# Mutating an antibody Fv against D-aminoacyl-tRNA deacylase

The target is D-aminoacyl-tRNA deacylase from Stutzerimonas stutzeri: MKGLIQRVRHARVEVAGEIVGAIDQGLLVLVGVEREDDQARADKLLHKLLNYRVFGDEQGKMNRSLKDIGGGLLLVSQFTLAADTRSGLRPSFSSAAPPAHGEALYDYLLARARDQHPEVACGRFGAEMQVHLVNDGPVTFLLES

The starting Fv, numbered sequentially along each chain: VH: QVQLQESGPGLVKPSETLSLTCTVSGFSVNKNNWHWVRQAPGKGLEWLGVILASGGTKYNTPFTSRLTISVDTSKNQFSLKLSSVTAADTAVYYCARLSHVALDHWGQGTLVTVSS VL: EIVLTQSPDFQSVTPKEKVTITCRASQSDDLIVHWYQQKPDQSPKLLIKHTTILESGIPSRFSGSGSGTDFTLTINSLEAEDAATYYCQQSEYQRPTFGQGTKLEIK

Predicted starting complex, target first:
């Protein structure tokens, strides 16, 4: 399971002009569910999302996690993240989960995140979304489980 | 429903420690970020600090040497201790919960007067 | 530290009028502000979150707008119950600061 994380000053997701999820300081995560993903892989990704050290300490070094700063976690489904882009000029989606499987694991990830972290927001699965963010740094990682 | 209630002495002598407790109902104290905010009579709101669900704390710069925020999970409470108080610490003290991006739940507030 | 300056500090208002309160940040760029209402002897109440989102149960006569360093709370048709003090707040780097407040009184 792939999570493209961006460290943000703030972020929000709009659908048809309506804000459906928003955070202040934290992580915006684009989540790509792959065909062979399961709940165990979702749990491993979540552990990384909450504990990966990308926030500055008192000396400006990236020694703090999302949990350490109490920041927001904004989870946005992004099936194109599961694409194979290594060959040609067209993406391959053979590794992407079917929509029903992708939604089930996205919902599982979201529920598990809400159990473990106080500030969790989300997009709308399958919708056309406008994602607004200010990347703080910039700092961006592709996390994989 | 989340409900917050401040409690503690309404009168504290100068140089002593102000001690307040916020009792939380409807939610687990160790699963949220909890704030203290105060308001001197006739003045605006002043943020004091936060205790995170992780147990970490952040204090507003003027208070870093005097302020302690802690959690008691067995009583579902969090607490404020402000040492070496003066008349300038006379205020209404609020406990509050951060939800999503804003302070969406506030206690009723408790007036603490610092006087001889 | 980010200082929030509200304008005006005080305004005497007539019911049914449109009221505008401004909040200016000391530092520029993409801030997010929240707005609170505080009636006499009451705790603050969240009105607007994330600059423009109306909190559940807040009347639609309230709206928020702005970007960068300049933000506005608007009450389109003032009601007598809207007499209160209003605060803007930002929490960049999770260190909240509040504006000094704007007090509205009914004429």
């Amino acid at each position: 399971m792939k999570g493209l994380i961006q460290r943000v000053r703030h972020a929000r997701v709009e659908v048809a002009g309506e804000i459906v999820g928003a955070i202040d300081q934290g992580l915006l995560v684009l989540v790509g569910v792959e065909r062979e993903d399961d709940q165990a892989r979702a749990d491993k990704l979540l552990h990384k999302l909450l504990n990966y050290r990308v926030f500055g300490d008192e000396q400006g070094k990236m020694n703090r996690s999302l949990k350490d700063i109490g920041g927001g976690l904004l989870l946005v489904s992004q099936f194109t993240l599961a694409a194979d882009t290594r060959s040609g000029l067209r993406p391959s989606f053979s590794s992407a989960a079917p929509p029903a499987h992708g939604e089930a694991l996205y919902d599982y990830l979201l529920a598990r995140a809400r159990d473990q972290h106080p500030e969790v927001a989300c997009g709308r699965f399958g919708a056309e979304m406008q994602v607004h963010l200010v990347n703080d740094g910039p700092v961006t990682f592709l996390l994989e489980s | 429903q989340v409900q917050l209630q401040e409690s503690g002495p309404g009168l504290v002598k100068p140089s002593e420690t102000l001690s307040l407790t916020c009792t939380v109902s409807g939610f687990s104290v160790n699963k949220n970020n909890w704030h203290w905010v105060r308001q001197a009579p006739g003045k605006g709101l002043e943020w004091l600090g936060v205790i995170l669900a992780s147990g970490g704390t952040k204090y507003n710069t003027p208070f870093t040497s005097r302020l302690t925020i802690s959690v008691d999970t067995s009583k579902n409470q969090f607490s404020l201790k402000l040492s070496s108080v003066t008349a300038a610490d006379t205020a209404v003290y609020y406990c509050a919960r951060l939800s999503h991006v804003a302070l969406d739940h506030w206690g009723q507030g408790t007036l603490v007067t610092v006087s001889s | 530290e980010i200082v929030l300056t509200q304008s005006p500090d005080f305004q005497s208002v007539t019911p049914k009028e449109k009221v505008t309160i401004t909040c200016r940040a000391s530092q520029s760029d993409d801030l997010i502000v929240h707005w609170y209402q505080q009636k006499p002897d009451q705790s603050p109440k969240l009105l607007i979150k994330h600059t423009t989102i109306l909190e559940s149960g807040i009347p639609s006569r309230f709206s928020g707008s702005g970007s960068g360093t300049d933000f506005t709370l608007t009450i389109n048709s003032l009601e007598a119950e809207d007499a209160a003090t209003y605060y803007c707040q930002q929490s960049e780097y999770q260190r909240p600061t509040f504006g000094q407040g704007t007090k509205l009184e009914i004429k």

All structures and binding effects described here are predicted by computation; none has been measured.

## CDR-H1 and CDR-L1

Problem: With the starting Fv as the template, what does heavy-chain K31V do?

Solution: The predicted effect is negative. Lys31 only grazes target Asp115 and Pro118. Valine rests against target Gln116, but hydrogen bonds to the target backbone at Lys67 and Gly70 disappear elsewhere. Losing a positive charge near Asp115 may matter. The template keeps lysine.

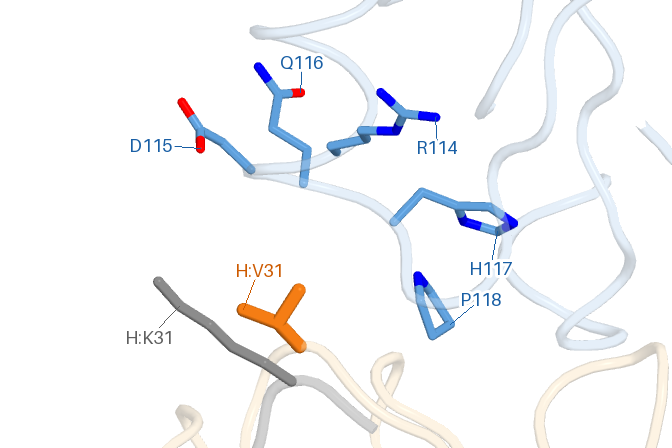
Heavy-chain K31V near target Asp115, Gln116 and Pro118, with the old side chain gray, the new one orange and target residues blue. In every panel, a dashed line is a polar contact in that particular model; a bond that most other predictions lack is treated as absent in the text.

Problem: How does light-chain D30Y fare?

Solution: It is predicted to be very harmful and is dropped. Asp30 hydrogen-bonds through its backbone to target His10 and lies against Val134. With tyrosine, the complex cannot be modelled reliably. Perhaps a bulky, neutral ring suits this arginine-flanked patch poorly.

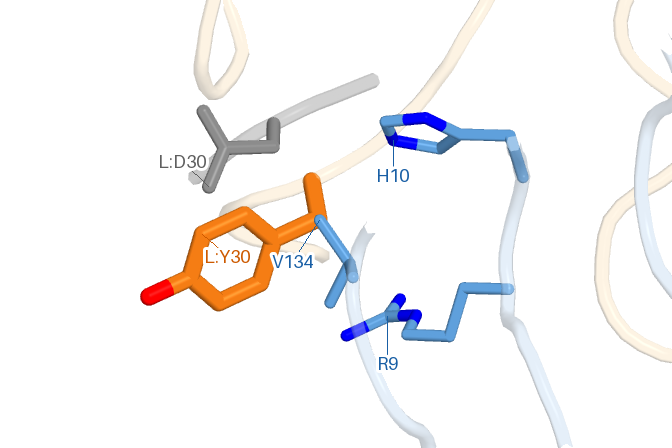
Light-chain D30Y with target Arg9, His10 and Val134.

Problem: What follows from moving a side-chain branch with light-chain I32L?

Solution: The predicted effect is strongly negative, so isoleucine stays. Ile32 sits against target His10, whereas the mutant has no dependable placement. Both residues are hydrophobic, suggesting that shape matters in this template.

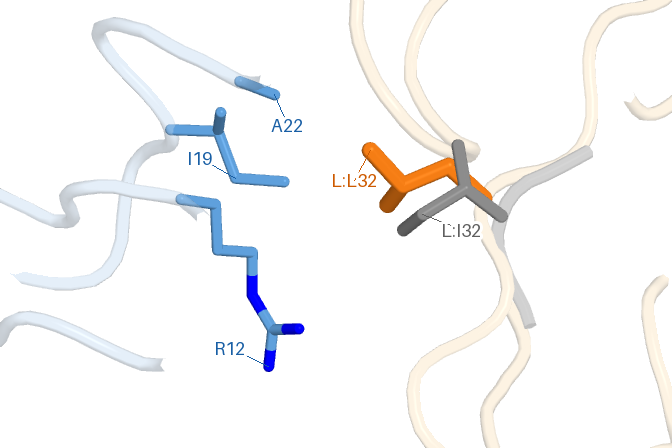
Light-chain I32L, with the old binder laid onto the new pose, near target Arg12, Ile19 and Ala22.

## CDR-L3 and CDR-H3

Problem: Does shortening an amide with light-chain Q94N matter?

Solution: The mutation is predicted to be harmless, but offers no gain and is not kept. Asparagine preserves glutamine's hydrogen bonds to the target backbone at Ile69 and Gly70, so either amide seems able to reach.

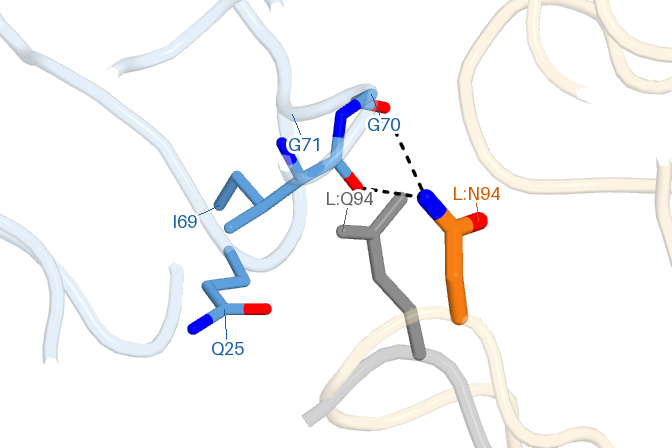
Light-chain Q94N beside target Ile69 and Gly70.

Problem: What happens with heavy-chain V101H?

Solution: Histidine is predicted to be harmful and is discarded. Val101 contacts target Ile23 and Asp24. The larger ring instead lies along Asp24, Gln25 and Gly71 and hydrogen-bonds to the target backbone, while light-chain Gln94 loses its bond to target Gly70. The new contacts apparently fail to repay those displaced.

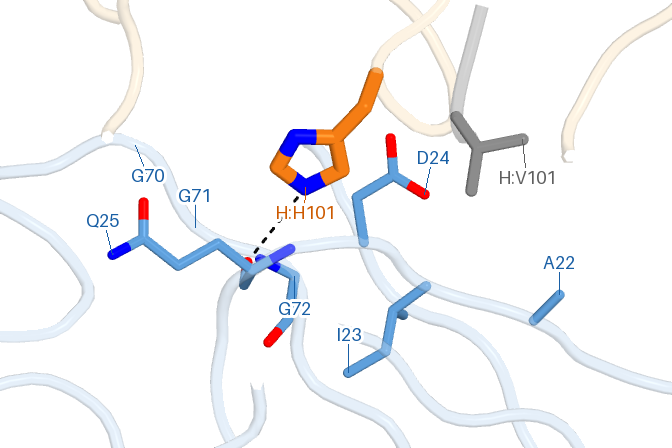
Heavy-chain V101H among target Ile23, Asp24, Gln25 and Gly71.

## CDR-H1 and CDR-L2

Problem: How does the small, polar side chain of heavy-chain K31T perform?

Solution: Its predicted effect is negative, and lysine remains. Like lysine, threonine only skims target Asp115 and Pro118, and it also brushes His117. The contacts explain little, though threonine and valine both remove the charge near Asp115.

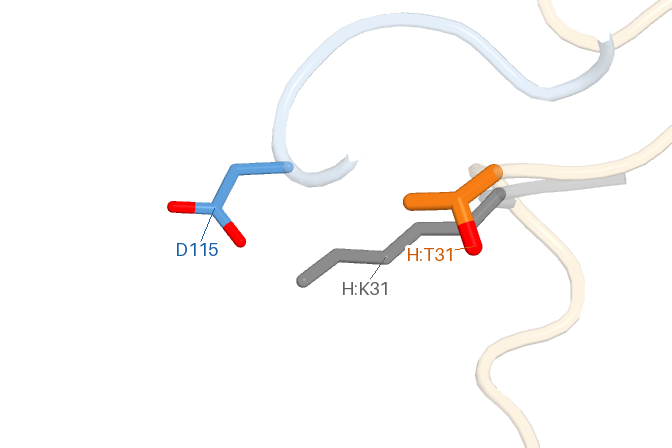
Heavy-chain K31T near target Asp115.

Problem: What comes of trimming a carbon with light-chain I53V?

Solution: The predicted effect is neutral, leaving the template unchanged. Valine meets Ile19, on a target strand, as isoleucine does, so the smaller side chain appears sufficient for this hydrophobic contact.

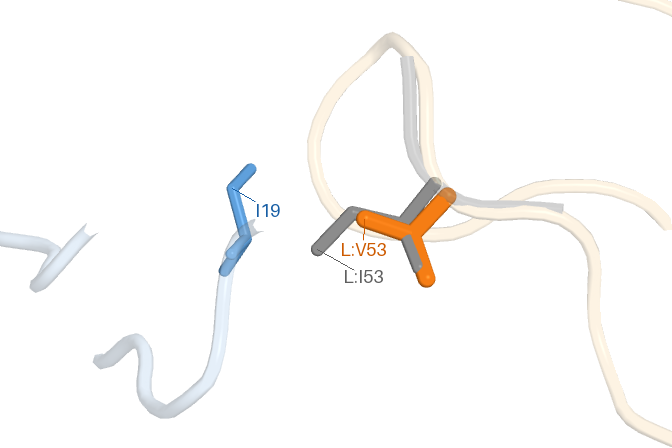
Light-chain I53V beside target Ile19.

Problem: And light-chain H50I, in the same loop?

Solution: This mutation is predicted to be harmful and is left out. His50 lies against target Arg12 and Ala22, but isoleucine retains only Ala22. A flat, polar ring may be a better neighbour for arginine. Heavy-chain Ser54 also loses its hydrogen bond to target Lys67.

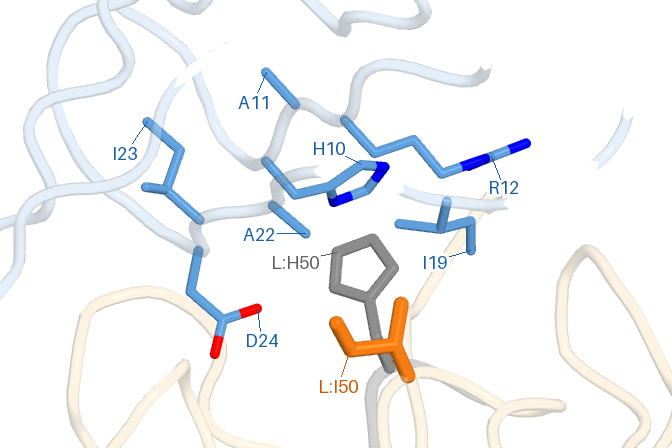
Light-chain H50I with target Arg12 and Ala22.

Problem: What does light-chain I53L do?

Solution: The predicted effect is positive, and Leu53 enters the template. Both isomers touch target Ile19, so the contacts do not explain the gain. Since valine makes no difference, branching farther from the backbone may give a better fit.

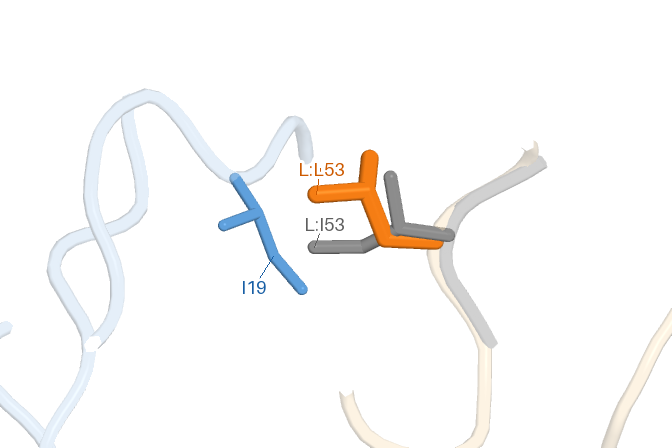
Light-chain I53L beside target Ile19.

## CDR-L1 and CDR-H1

Problem: On the Leu53 template, how does light-chain I32Q fare?

Solution: Glutamine is predicted to be very harmful and is rejected. Ile32 leans on target His10, while the mutant yields no trustworthy model of the complex. Leucine alone does likewise, so isoleucine's shape may matter more than polarity in these surroundings.

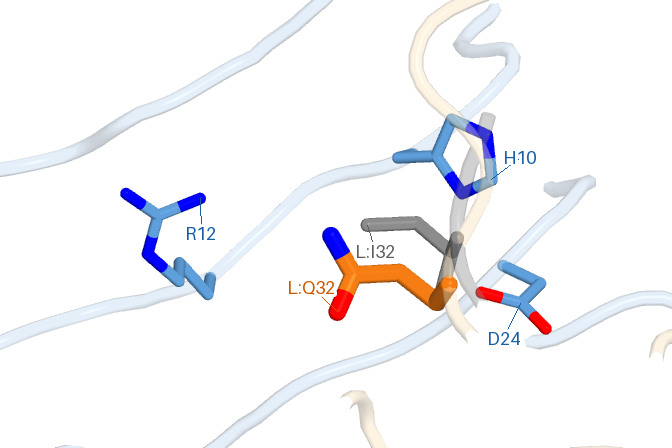
Light-chain I32Q with target His10, Arg12 and Asp24.

Problem: What if light-chain D29Q removes a negative charge?

Solution: The change is predicted to be harmless, though it is not adopted. Asp29 forms a salt bridge with target Arg9 in the starting Fv, but in this template it bonds to Arg9 through its own backbone. Glutamine does the same.

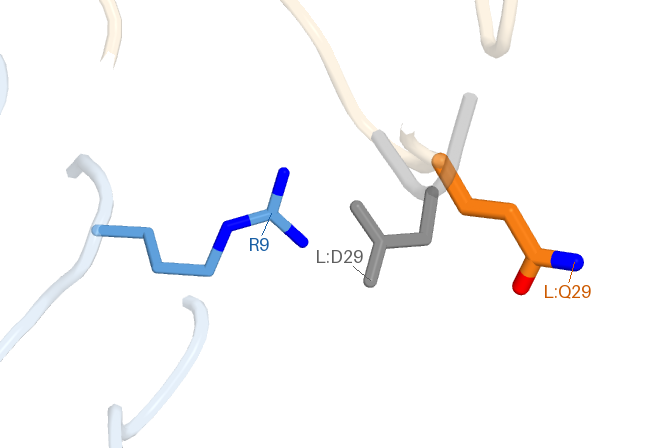
Light-chain D29Q beside target Arg9.

Problem: What if light-chain D29R reverses that charge?

Solution: Again the predicted effect is neutral, and aspartate stays. The backbone hydrogen bond to target Arg9 survives. That bond needs no particular side chain, which probably explains why acidic, neutral and basic residues fare alike.

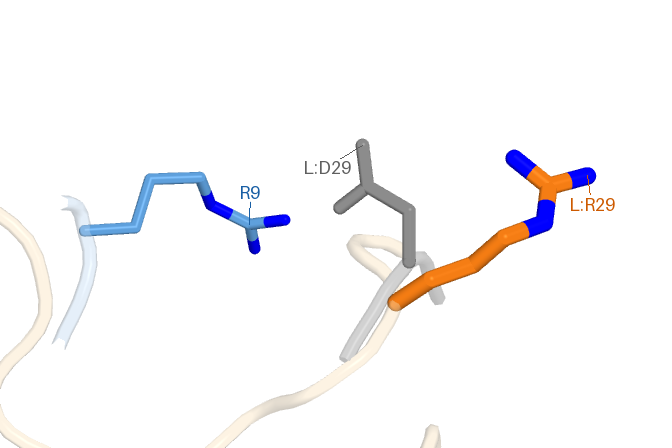
Light-chain D29R beside target Arg9.

Problem: What is the effect of light-chain H34P, at the end of CDR-L1?

Solution: The predicted effect is strongly negative, so histidine is retained. His34 hydrogen-bonds to target Asp24 in the starting Fv and only brushes it in this template. The mutant cannot be placed with confidence, possibly because proline, rigid and lacking a backbone NH, distorts the loop's base.

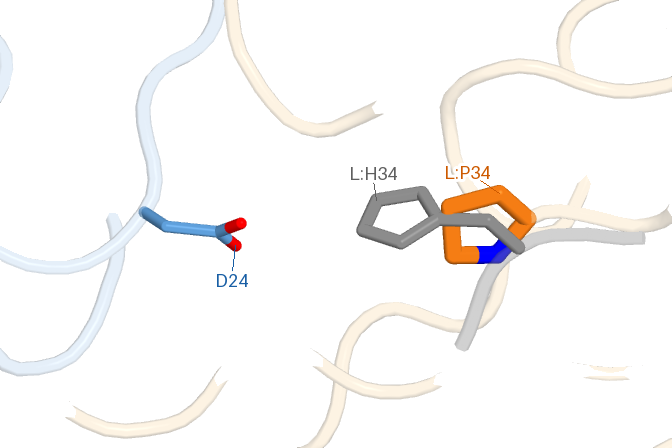
Light-chain H34P near target Asp24.

Problem: How does an aromatic ring fare in heavy-chain K31Y?

Solution: It is predicted to be very harmful and is set aside. Lysine's light touch on target Asp115 and Pro118 gives way to an uncertain complex. Every replacement tried here removes the positive charge, and tyrosine's bulk may add a further cost.

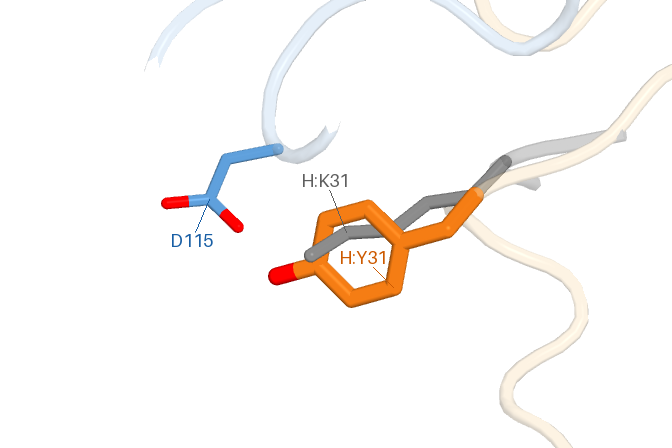
Heavy-chain K31Y near target Asp115.

## CDR-H2, CDR-H3 and the light-chain loops

Problem: What happens when heavy-chain G56N/H100Q/V101T is combined with light-chain I32L?

Solution: The predicted effect is slightly positive, and all four mutations join the template. In the heavy chain, Asn56 hydrogen-bonds to the backbone of target Asp68, where glycine makes no lasting contact. Gln100 keeps histidine's backbone bond to target Glu119 and adds a bond to the Val120 backbone. Thr101 touches target Ile23 as well as Asp24.

Light-chain residue 32 leaves target His10 and just reaches Ile19 and Ala22, while light-chain Asp30 trades its His10 bond for a salt bridge with target Arg12. No single mutation can be credited, but I32L, so damaging alone, appears to depend on its context.

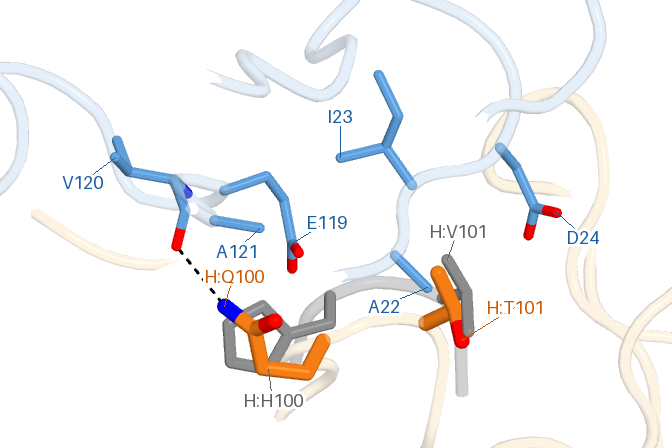
Heavy-chain H100Q/V101T with target Ile23, Asp24, Glu119 and Val120.

Problem: What about heavy-chain L52N/N56H together with light-chain S28E/S91K?

Solution: The set is predicted to be harmful, and none of it is kept. Heavy-chain Asn52 gives up leucine's hydrophobic contact with target Ile69 and bonds to the Lys67 backbone. Heavy-chain His56 bonds to target Asp68, though no longer to its backbone.

Light-chain residue 28 makes no stable contact either way, while light-chain Lys91 replaces serine's hydrogen bond to target Asp24 with salt bridges to Asp24 and Glu119. Heavy-chain Gln100 loses its bond to that glutamate. Lost packing or a crowded lysine could be responsible, but this mutant cannot separate them.

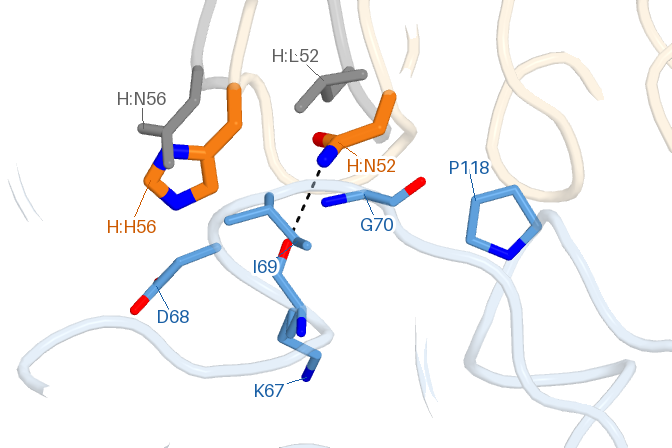
Heavy-chain L52N/N56H with target Lys67, Asp68, Ile69 and Gly70.

## CDR-H1 and CDR-L3

Problem: What does heavy-chain N32K do?

Solution: Lysine is predicted to be helpful and is carried forward. Asn32 hardly reaches Pro118, in a target loop, whereas Lys32 settles against it, probably because its long hydrocarbon stem suits the proline ring. Neighbouring heavy-chain Asn33 regains a hydrogen bond to the backbone of target Gly70.

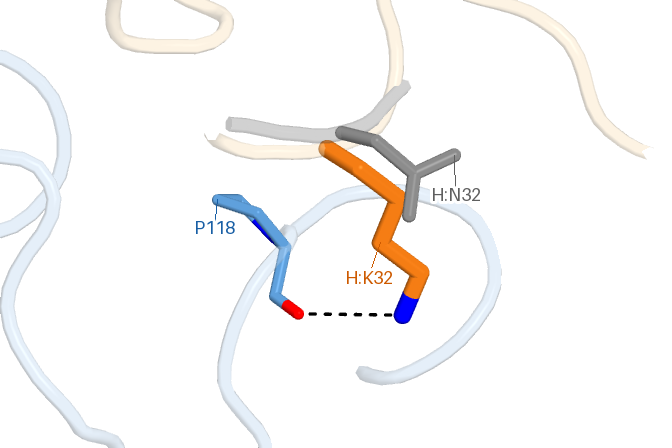
Heavy-chain N32K beside target Pro118.

Problem: How does light-chain S91N fare?

Solution: The predicted effect is positive, and the mutant becomes the template. Serine and asparagine both hydrogen-bond to target Asp24, but the longer amide may meet the carboxylate with better geometry. Elsewhere, heavy-chain Lys31 gains a bond to the backbone of target Asp115, and heavy-chain Leu98 meets target Glu119.

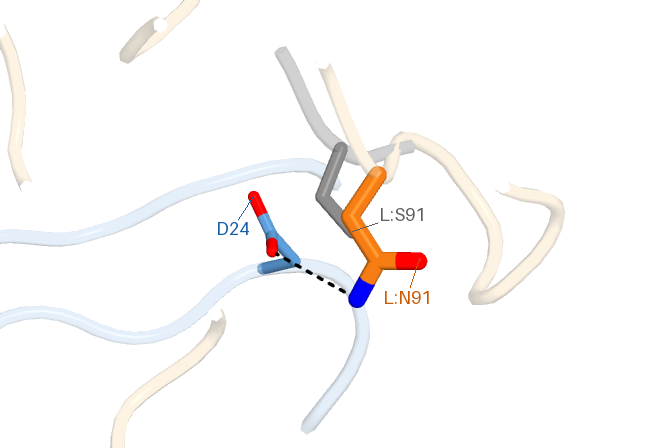
Light-chain S91N beside target Asp24.

## The whole interface

The best design overall: VH: QVQLQESGPGLVKPSETLSLTCTVSGFSVNKKNWHWVRQAPGKGLEWLGVILASGNTKYNTPFTSRLTISVDTSKNQFSLKLSSVTAADTAVYYCARLSQTALDHWGQGTLVTVSS VL: EIVLTQSPDFQSVTPKEKVTITCRASQSDDLLVHWYQQKPDQSPKLLIKHTTLLESGIPSRFSGSGSGTDFTLTINSLEAEDAATYYCQQNEYQRPTFGQGTKLEIK

It carries heavy-chain N32K/G56N/H100Q/V101T and light-chain I32L/I53L/S91N. Against the starting Fv, the predicted effect is strongly positive, and the interface is modelled with confidence.

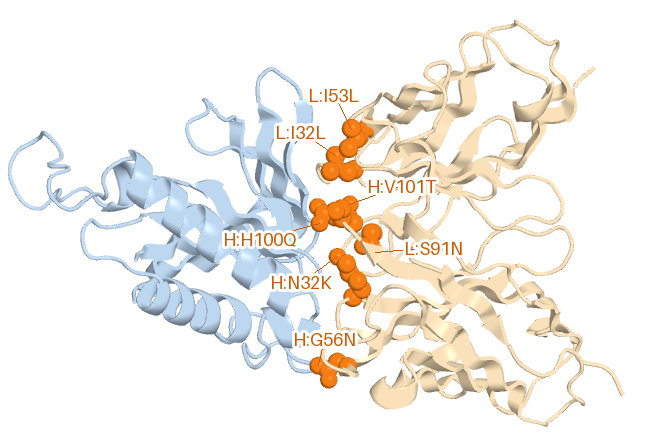
The whole final complex, with the target pale blue, the binder pale orange and side chains that differ from the start as orange spheres.

In the heavy chain, the predictions favor lysine at 31, which ends in a salt bridge with target Asp115, and at 32, against target Pro118. Hydrophobic Leu52 covers target Ile69 and Gly70, while the amides Asn33, Asn56 and Gln100 bond to the target backbone. Compact Thr101 fits against target Ile23 and Asp24, although the mutations at 56, 100 and 101 are supported only as part of a group.

In the light chain, they favor a small amide at 91 for target Asp24, aspartate at 30 for Arg12 and histidine at 50 beside Ala22. Either amide serves at 94 for the target's Ile69 backbone, and position 29 tolerates varied charge. Leucine is preferred at 53, although it is light-chain Leu32 that finally covers target Ile19.

The predictions argue against replacing heavy-chain Lys31, putting histidine at heavy-chain 101, changing light-chain Ile32 alone, or introducing light-chain Tyr30, Pro34 or Ile50. Added hydrogen bonds and salt bridges do not guarantee stronger predicted binding when existing contacts are lost along the way.